# Substitutions in a nanobody against a Roadblock/LAMTOR2 domain protein

The target is a Roadblock/LAMTOR2 domain-containing protein from Rhodobacterales.

Target sequence: MVVDELNTLRDSVSGCQMVAFADLSAHMILVTDSKTSHPREVLDDLCDEAATLLGRRGVPALGETPSNTAVWATQASLRVFLRAPGEPNDVLCCVCAPNVNVGRLVAKASACLDRISNG

Starting nanobody, numbered sequentially along the chain: QVQLVESGGGLVQAGGSLRLSCAASGFSDNVFQMAWYRQAPGKEREWVAAINVIYGDARYADSVKGRFTISRDNAKNTVYLQMNSLKPEDTAVYYCNVKLFGRSSRTKHYWGQGTQVTVSA

Folding the sequences together gives this model.
Amino acid sequence: MVVDELNTLRDSVSGCQMVAFADLSAHMILVTDSKTSHPREVLDDLCDEAATLLGRRGVPALGETPSNTAVWATQASLRVFLRAPGEPNDVLCCVCAPNVNVGRLVAKASACLDRISNG
Amino acid sequence: QVQLVESGGGLVQAGGSLRLSCAASGFSDNVFQMAWYRQAPGKEREWVAAINVIYGDARYADSVKGRFTISRDNAKNTVYLQMNSLKPEDTAVYYCNVKLFGRSSRTKHYWGQGTQVTVSA
């Protein structure tokens, strides 16, 4: 059922290529959408990127608060990382084509995260 | 009702070995991760090792990599932590943690009561 939620999110946004759910406290991607197949190192790198961009709970940068949303856009890709409000180590990761509408993606991803995170 | 029961802790001399077990019961087959955390006196709880139940991958904190091995008995919902070459800084209460998705697809996490590991010089 959780994989179905990730598949639905991926399919609901044109240009979305990969959806993954991470536990930042254990430094691990827990599950991906059903089309995703990547080496563990690629998934570990994605999880580490999420932790870097969002900030880890308990060790915030000086003068900064850890974010609940991070967007990283290049000419090659758009990546969005969302931290669940009630479970700070639950993170939803989306990797998309660069021309995807960020606002729509974040809205859809937030709704998905609200359904799967116990927060 | 979900229960996690840790065992295998104790007192051991530096360089020695211990094997921790965590028997998990009372939940469905939607477990996604089993992990070990530890908390030394006066310190915050820290992650030690995790195993992804779906993919079988294991990850380790840098401080234990090469010395500790996490493994799982798929048939019994039991996770193990084999701890070799133990050091005094490994002294802590070790906690088992399970993360799963419930029937509503919402995440749930469970903690054991902990088992004490003490490594003497």
């Amino acid at each position: 059922m959780v994989v179905d939620e990730l598949n639905t999110l991926r399919d609901s946004v044109s240009g979305c290529q990969m959806v993954a759910f991470a536990d930042l406290s254990a430094h691990m991607i827990l599950v991906t959408d059903s089309k995703t197949s990547h080496p563990r190192e690629v998934l570990d790198d994605l999880c580490d990127e999420a932790a870097t961009l969002l900030g880890r709970r308990g060790v915030p940068a000086l003068g900064e608060t850890p974010s609940n949303t991070a967007v990283w856009a290049t000419q090659a890709s758009l990546r969005v990382f969302l931290r669940a409000p009630g479970e700070p180590n639950d993170v939803l990761c989306c990797v998309c084509a660069p021309n995807v509408n960020v606002g729509r993606l974040v809205a859809k991803a937030s709704a998905c995260l609200d359904r799967i995170s116990n927060g | 009702q979900v229960q996690l029961v840790e065992s295998g802790g104790g007192l051991v001399q530096a360089g020695g070995s211990l094997r921790l077990s965590c028997a998990a019961s009372g939940f469905s087959d939607n477990v996604f991760q089993m992990a070990w955390y530890r908390q030394a006196p006066g310190k915050e709880r820290e992650w030690v090792a995790a195993i992804n139940v779906i993919y079988g991958d294991a990850r380790y904190a840098d401080s234990v990599k090469g010395r500790f091995t996490i493994s799982r008995d798929n048939a019994k919902n039991t996770v193990y932590l084999q701890m070799n070459s133990l050091k005094p800084e490994d002294t802590a209460v070790y906690y088992c943690n399970v993360k799963l998705f419930g029937r509503s697809s919402r995440t749930k996490h469970y903690w054991g009561q902990g088992t004490q590991v003490t490594v003497s010089a």

All structures and outcomes here are computed, so every comparison reflects a prediction rather than a measured affinity.

## R106N

R106N, in CDR3, is predicted to weaken binding relative to the starting nanobody, our initial reference. Arg106 hydrogen-bonds to the backbone of target Asp114 and Ser117, around the end of a helix. Asparagine loses these bonds and rests against target Asn118, probably because it is too short to reach the same partners.

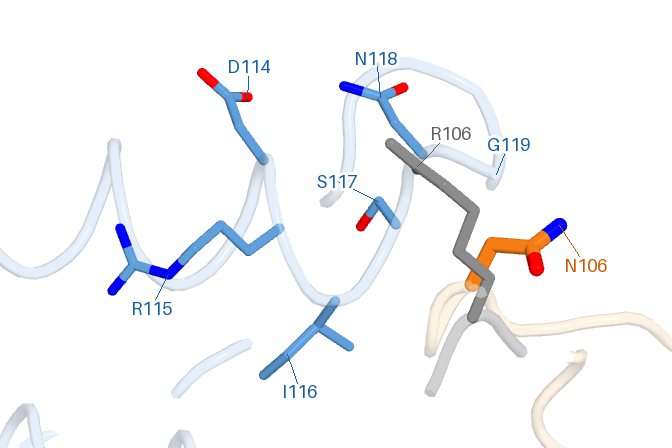
R106N beside target Asp114 through Gly119, with the old side chain in gray, the new one in orange and target residues in blue. Here and below, any dashes link polar atoms that lie close in one sampled model; only those that persist from model to model count as bonds in the text.

## K99G

With K99G, also in CDR3, the modelled interaction gets much weaker. Lys99 lies against target Leu30 and forms salt bridges with Asp23 and Asp90, all on strands. The glycine mutant cannot be placed reliably on the target, which suggests that the lysine anchors the complex, though added loop flexibility may also matter.

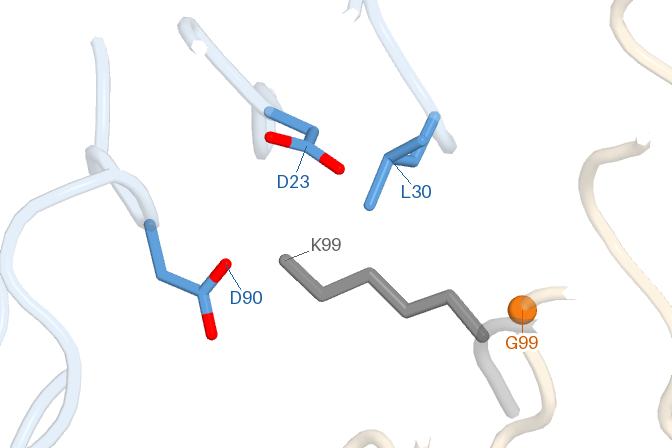
K99G with target Asp23, Leu30 and Asp90.

## Y55N

The CDR2 mutant Y55N underperforms in silico. Tyr55 touches target Val31 and hydrogen-bonds to the Thr32 backbone, whereas asparagine makes no lasting contact. Elsewhere, binder Arg59 comes close to the like-charged target Arg40, and binder Arg106 loses its bond to Asp114. The cost may therefore lie in these wider shifts rather than in the missing ring.

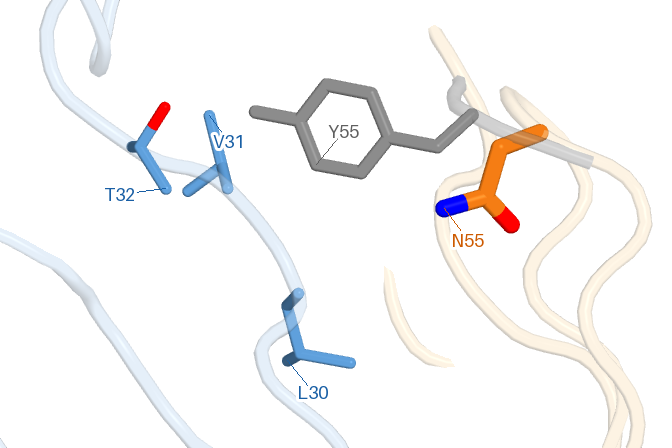
Y55N with target Leu30, Val31 and Thr32.

## R59H

R59H, in CDR2, leaves predicted binding about the same, and the reference stays. Arg59 hydrogen-bonds to the target's His27 backbone, lies against Met28 and forms salt bridges with helical Asp44 and Asp48. Histidine gives up the salt bridges but keeps the backbone bond and the Met28 contact, and also meets target Arg40. The charge pairing appears dispensable here.

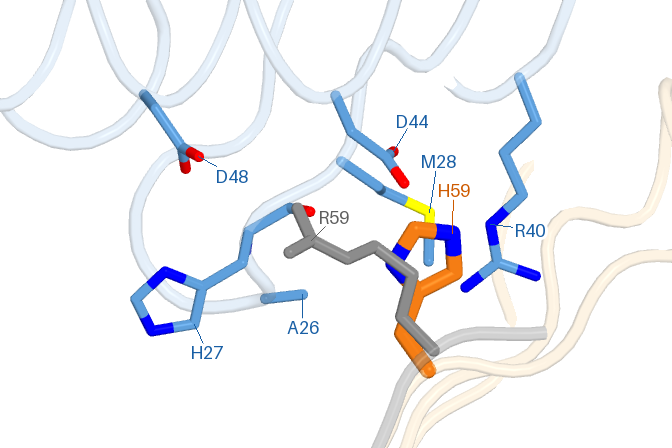
R59H with target Ala26, His27, Met28, Arg40, Asp44 and Asp48.

## S105T

S105T, in CDR3, makes little difference in silico and is not kept. Ser105 sits against Met1 and Val2 at the target's N-terminus. Threonine retains only Met1, and binder Arg59 loses its salt bridge to Asp44. There seems to be room for an extra methyl group, but no reward for it.

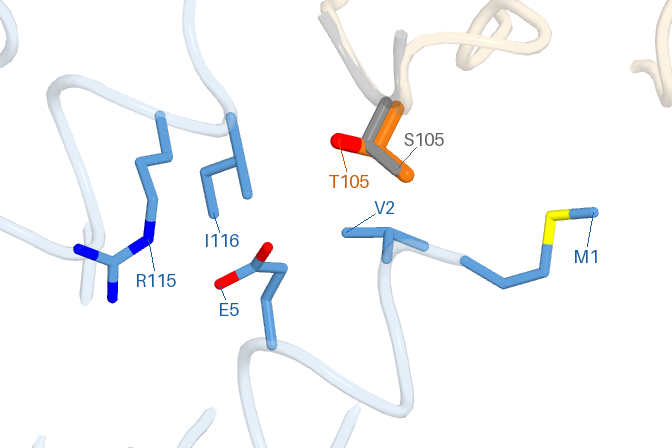
S105T with target Met1, Val2, Glu5, Arg115 and Ile116.

## S105Y

S105Y is a poorer predicted binder than the reference. Tyrosine keeps the serine's contacts with target Met1 and Val2 and adds a hydrogen bond to the Met1 backbone. Next door, however, binder Arg106 loses its bonds to Asp114 and Ser117. The bulky ring plausibly disturbs the loop, costing more than it gains.

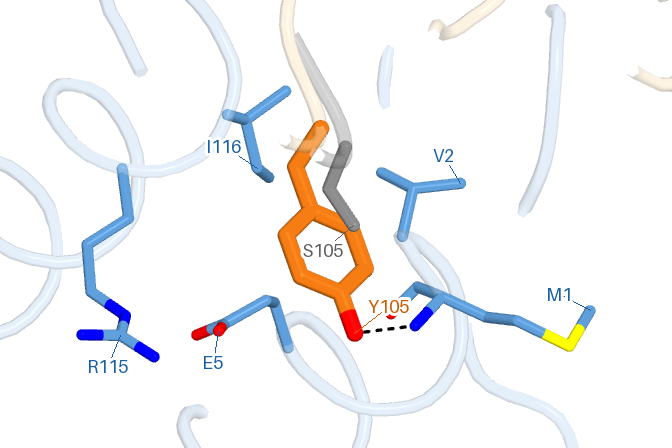
S105Y with target Met1, Val2, Glu5, Arg115 and Ile116.

## Q33M

Q33M, in CDR1, is predicted to strengthen binding and becomes the reference. Gln33 touches target Leu30 without making a hydrogen bond across the interface. Methionine keeps that contact and extends to Ala26. A flexible, nonpolar side chain probably suits this hydrophobic patch better than an amide, which is costly to strip of water.

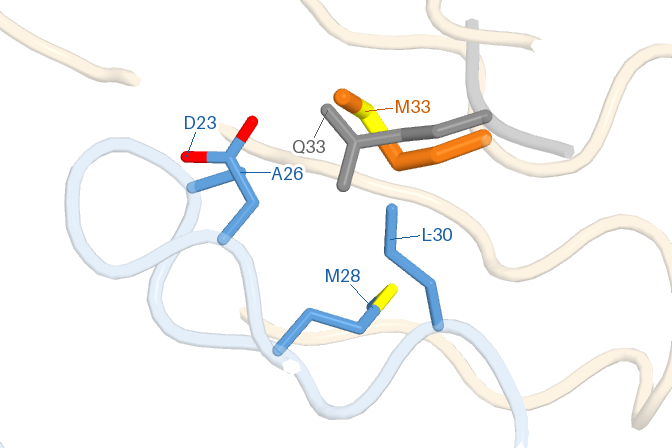
Q33M with target Asp23, Ala26, Met28 and Leu30.

## F101L

Adding F101L to the Q33M reference is predicted to diminish binding. Phe101, in CDR3, nestles against target Val2, Phe21 and Val31, while leucine only grazes Met1 and Val2. Binder Arg106 also loses contact with Arg115. Hydrophobicity alone seems insufficient, and the broad ring is probably needed to span the helix and strands.

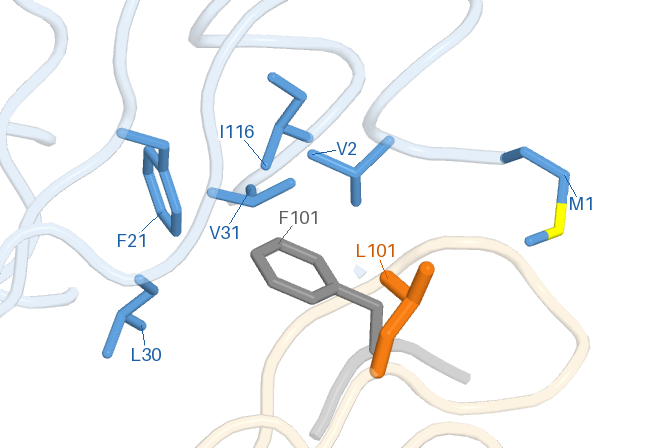
F101L with target Met1, Val2, Phe21, Leu30, Val31 and Ile116.

## R59S

The modelled interaction gets weaker with R59S. Serine loses the arginine's salt bridges and its bond to the target's His27 backbone, and merely brushes the surface. Binder Phe101 and Arg106 also slip away from Val31 and Arg115, respectively. Since histidine is tolerated without salt bridges, the likelier cause is the loss of the backbone bond and of close contact with Met28.

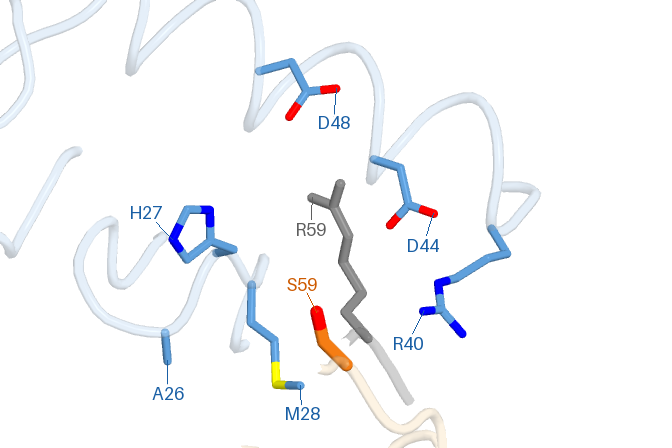
R59S with target Ala26, His27, Met28, Arg40, Asp44 and Asp48.

## T107R

T107R, in CDR3, is predicted to weaken binding. Thr107 touches target Phe21, hydrogen-bonds to Asp90 and makes a backbone-to-backbone bond with Ile116. Arginine keeps the Phe21 and Ile116 interactions and forms salt bridges with Asp23 and Asp90. But binder Lys99 loses its hold on Asp90 and Leu30, and Tyr55 leaves Leu43. The arginine seems to compete for acids that the lysine already serves.

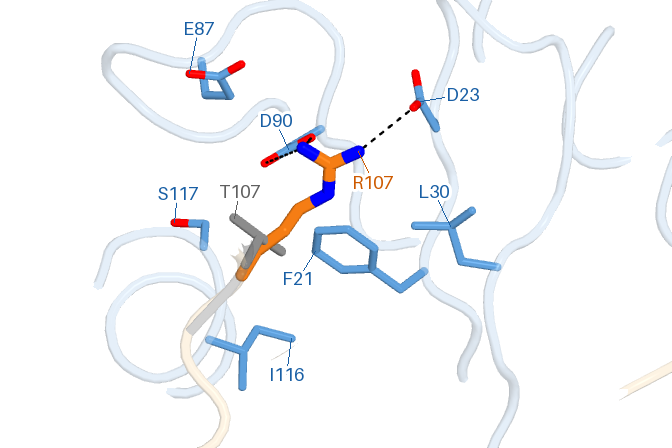
T107R with target Phe21, Asp23, Leu30, Glu87, Asp90, Ile116 and Ser117.

## D57N

D57N, in CDR2, outperforms the reference in silico, so Q33M+D57N is carried forward. Aspartate and asparagine alike rest against target Arg40, and binder Met33 now also reaches Met28. The local contacts do not explain the gain. One possibility is that the aspartate, which forms no salt bridge with Arg40, is uncomfortable near target Asp44 on the same helix.

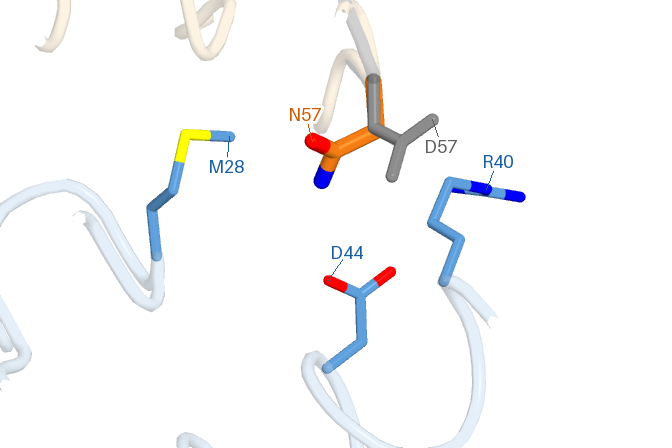
D57N with target Met28, Arg40 and Asp44.

## N30Q

Predicted binding is essentially unchanged by N30Q, in CDR1, and the reference stands. Neither amide engages the target consistently, so a longer side chain presumably has little to offer. The backbone of binder Tyr55 gains a hydrogen bond to target Arg40, with no evident benefit.

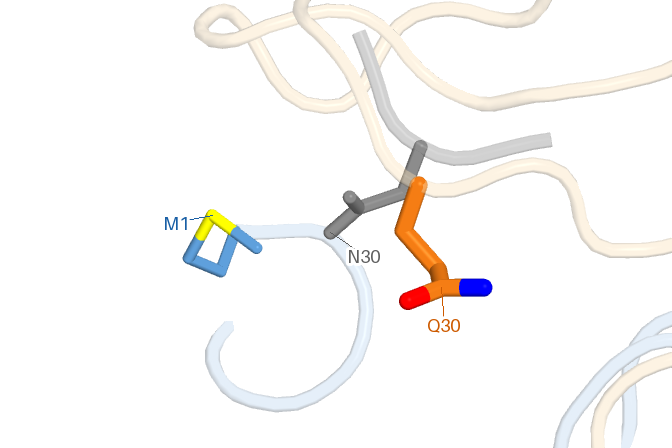
N30Q with target Met1.

## A58T

A58T, in CDR2, performs on a par with the reference in silico and is not adopted. Ala58 only skims target Arg40, and threonine has no persistent partner. This side chain appears to lie outside the working interface.

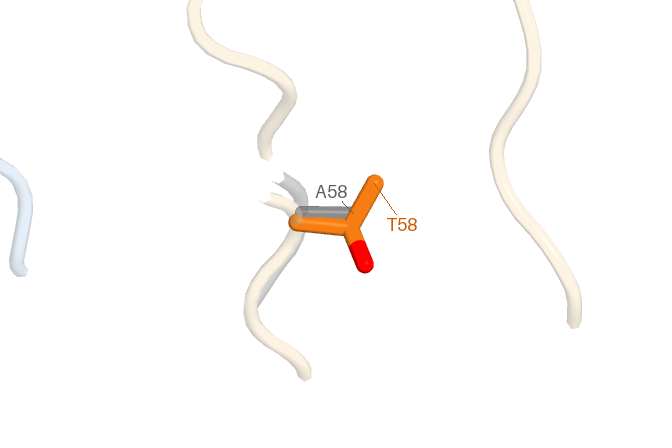
A58T, with no target residue near enough to be drawn.

## T107I

T107I yields a poorer predicted binder. Isoleucine preserves the Phe21 contact and the Ile116 backbone bond and adds target Val2, but cannot hydrogen-bond to Asp90. Other contacts reshuffle: binder Ile54 gains Val31, for example, while Phe32 loses it and Met33 loses Met28. Taken with the arginine mutant, this suggests a need for a small hydroxyl-bearing residue that can share Asp90 with Lys99.

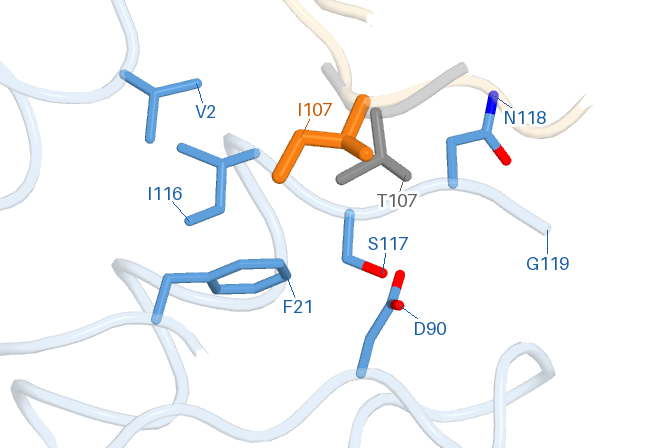
T107I with target Val2, Phe21, Asp90 and Ile116 through Gly119.

## Y55T

Y55T has no appreciable effect on the modelled interaction and is not retained. In this reference, Tyr55 touches target Val31 and Leu43 and hydrogen-bonds to Thr32, while threonine makes no stable contact. The tyrosine thus seems less important than it looks. Asparagine loses contact too, and the local picture does not explain why it fares worse, although it is tested against an earlier reference.

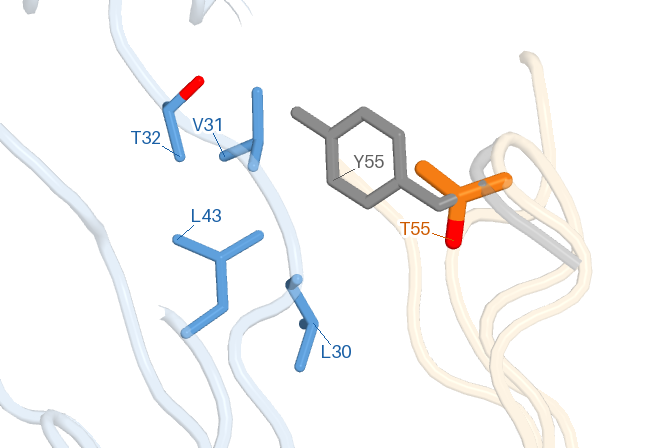
Y55T with target Leu30, Val31, Thr32 and Leu43.

## F32L

F32L, in CDR1, underperforms in silico. Phe32 covers target Val2, Leu30 and Val31, but leucine reaches only Leu30. Binder Met33 loses Met28, Arg59 loses its Asp44 salt bridge, and Phe101 trades Phe21 for Met1 and Ile116. The ring probably both fills the hydrophobic patch and helps seat its neighbours.

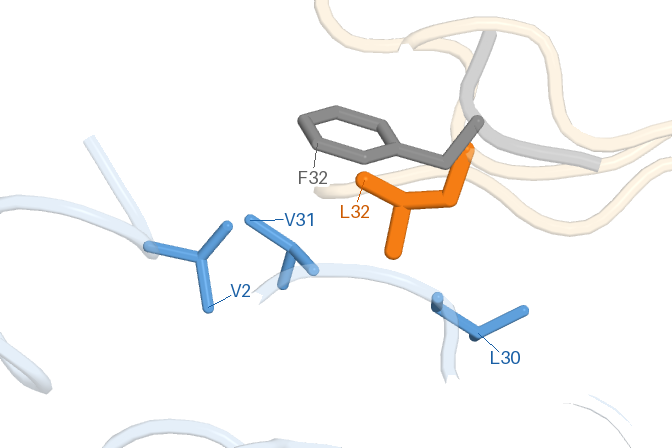
F32L with target Val2, Leu30 and Val31.

## What the target wants from a binder

The best design is Q33M+D57N, a much better predicted binder than the starting nanobody, with a confidently modelled interface.

Its sequence is: QVQLVESGGGLVQAGGSLRLSCAASGFSDNVFMMAWYRQAPGKEREWVAAINVIYGNARYADSVKGRFTISRDNAKNTVYLQMNSLKPEDTAVYYCNVKLFGRSSRTKHYWGQGTQVTVSA

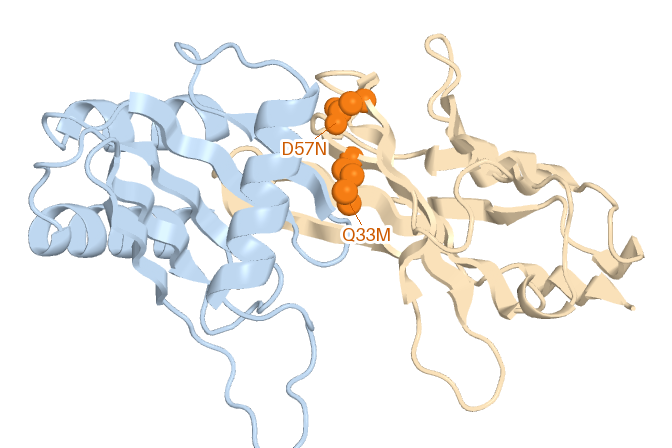
The final complex, with the target in pale blue, the binder in pale orange and the side chains that differ from the start as orange spheres.

The predictions favor broad nonpolar coverage of target Val2, Phe21, Met28, Leu30 and Val31, with phenylalanine at binder positions 32 and 101 and methionine at 33. They favor Lys99 against target Asp23 and Asp90, with Thr107 sharing Asp90, and neutral asparagine over aspartate at binder position 57.

The target's backbone matters too. The models prefer the long Arg106 near target Asp114 and Ser117, and an arginine or histidine at binder position 59 that can bond to His27. Binder Tyr37, Trp47 and Asn52 also contact the stretch from Ser25 to Leu30, though their importance is untested.

Binder positions 30 and 58 tolerate the modest changes tried, and 55 accepts threonine but disfavors asparagine. The predictions argue most strongly against removing Lys99. They also discourage shrinking the phenylalanines or Arg106, serine at 59, a bulky ring at 105, and arginine or isoleucine at 107, where new contacts come at the expense of existing ones.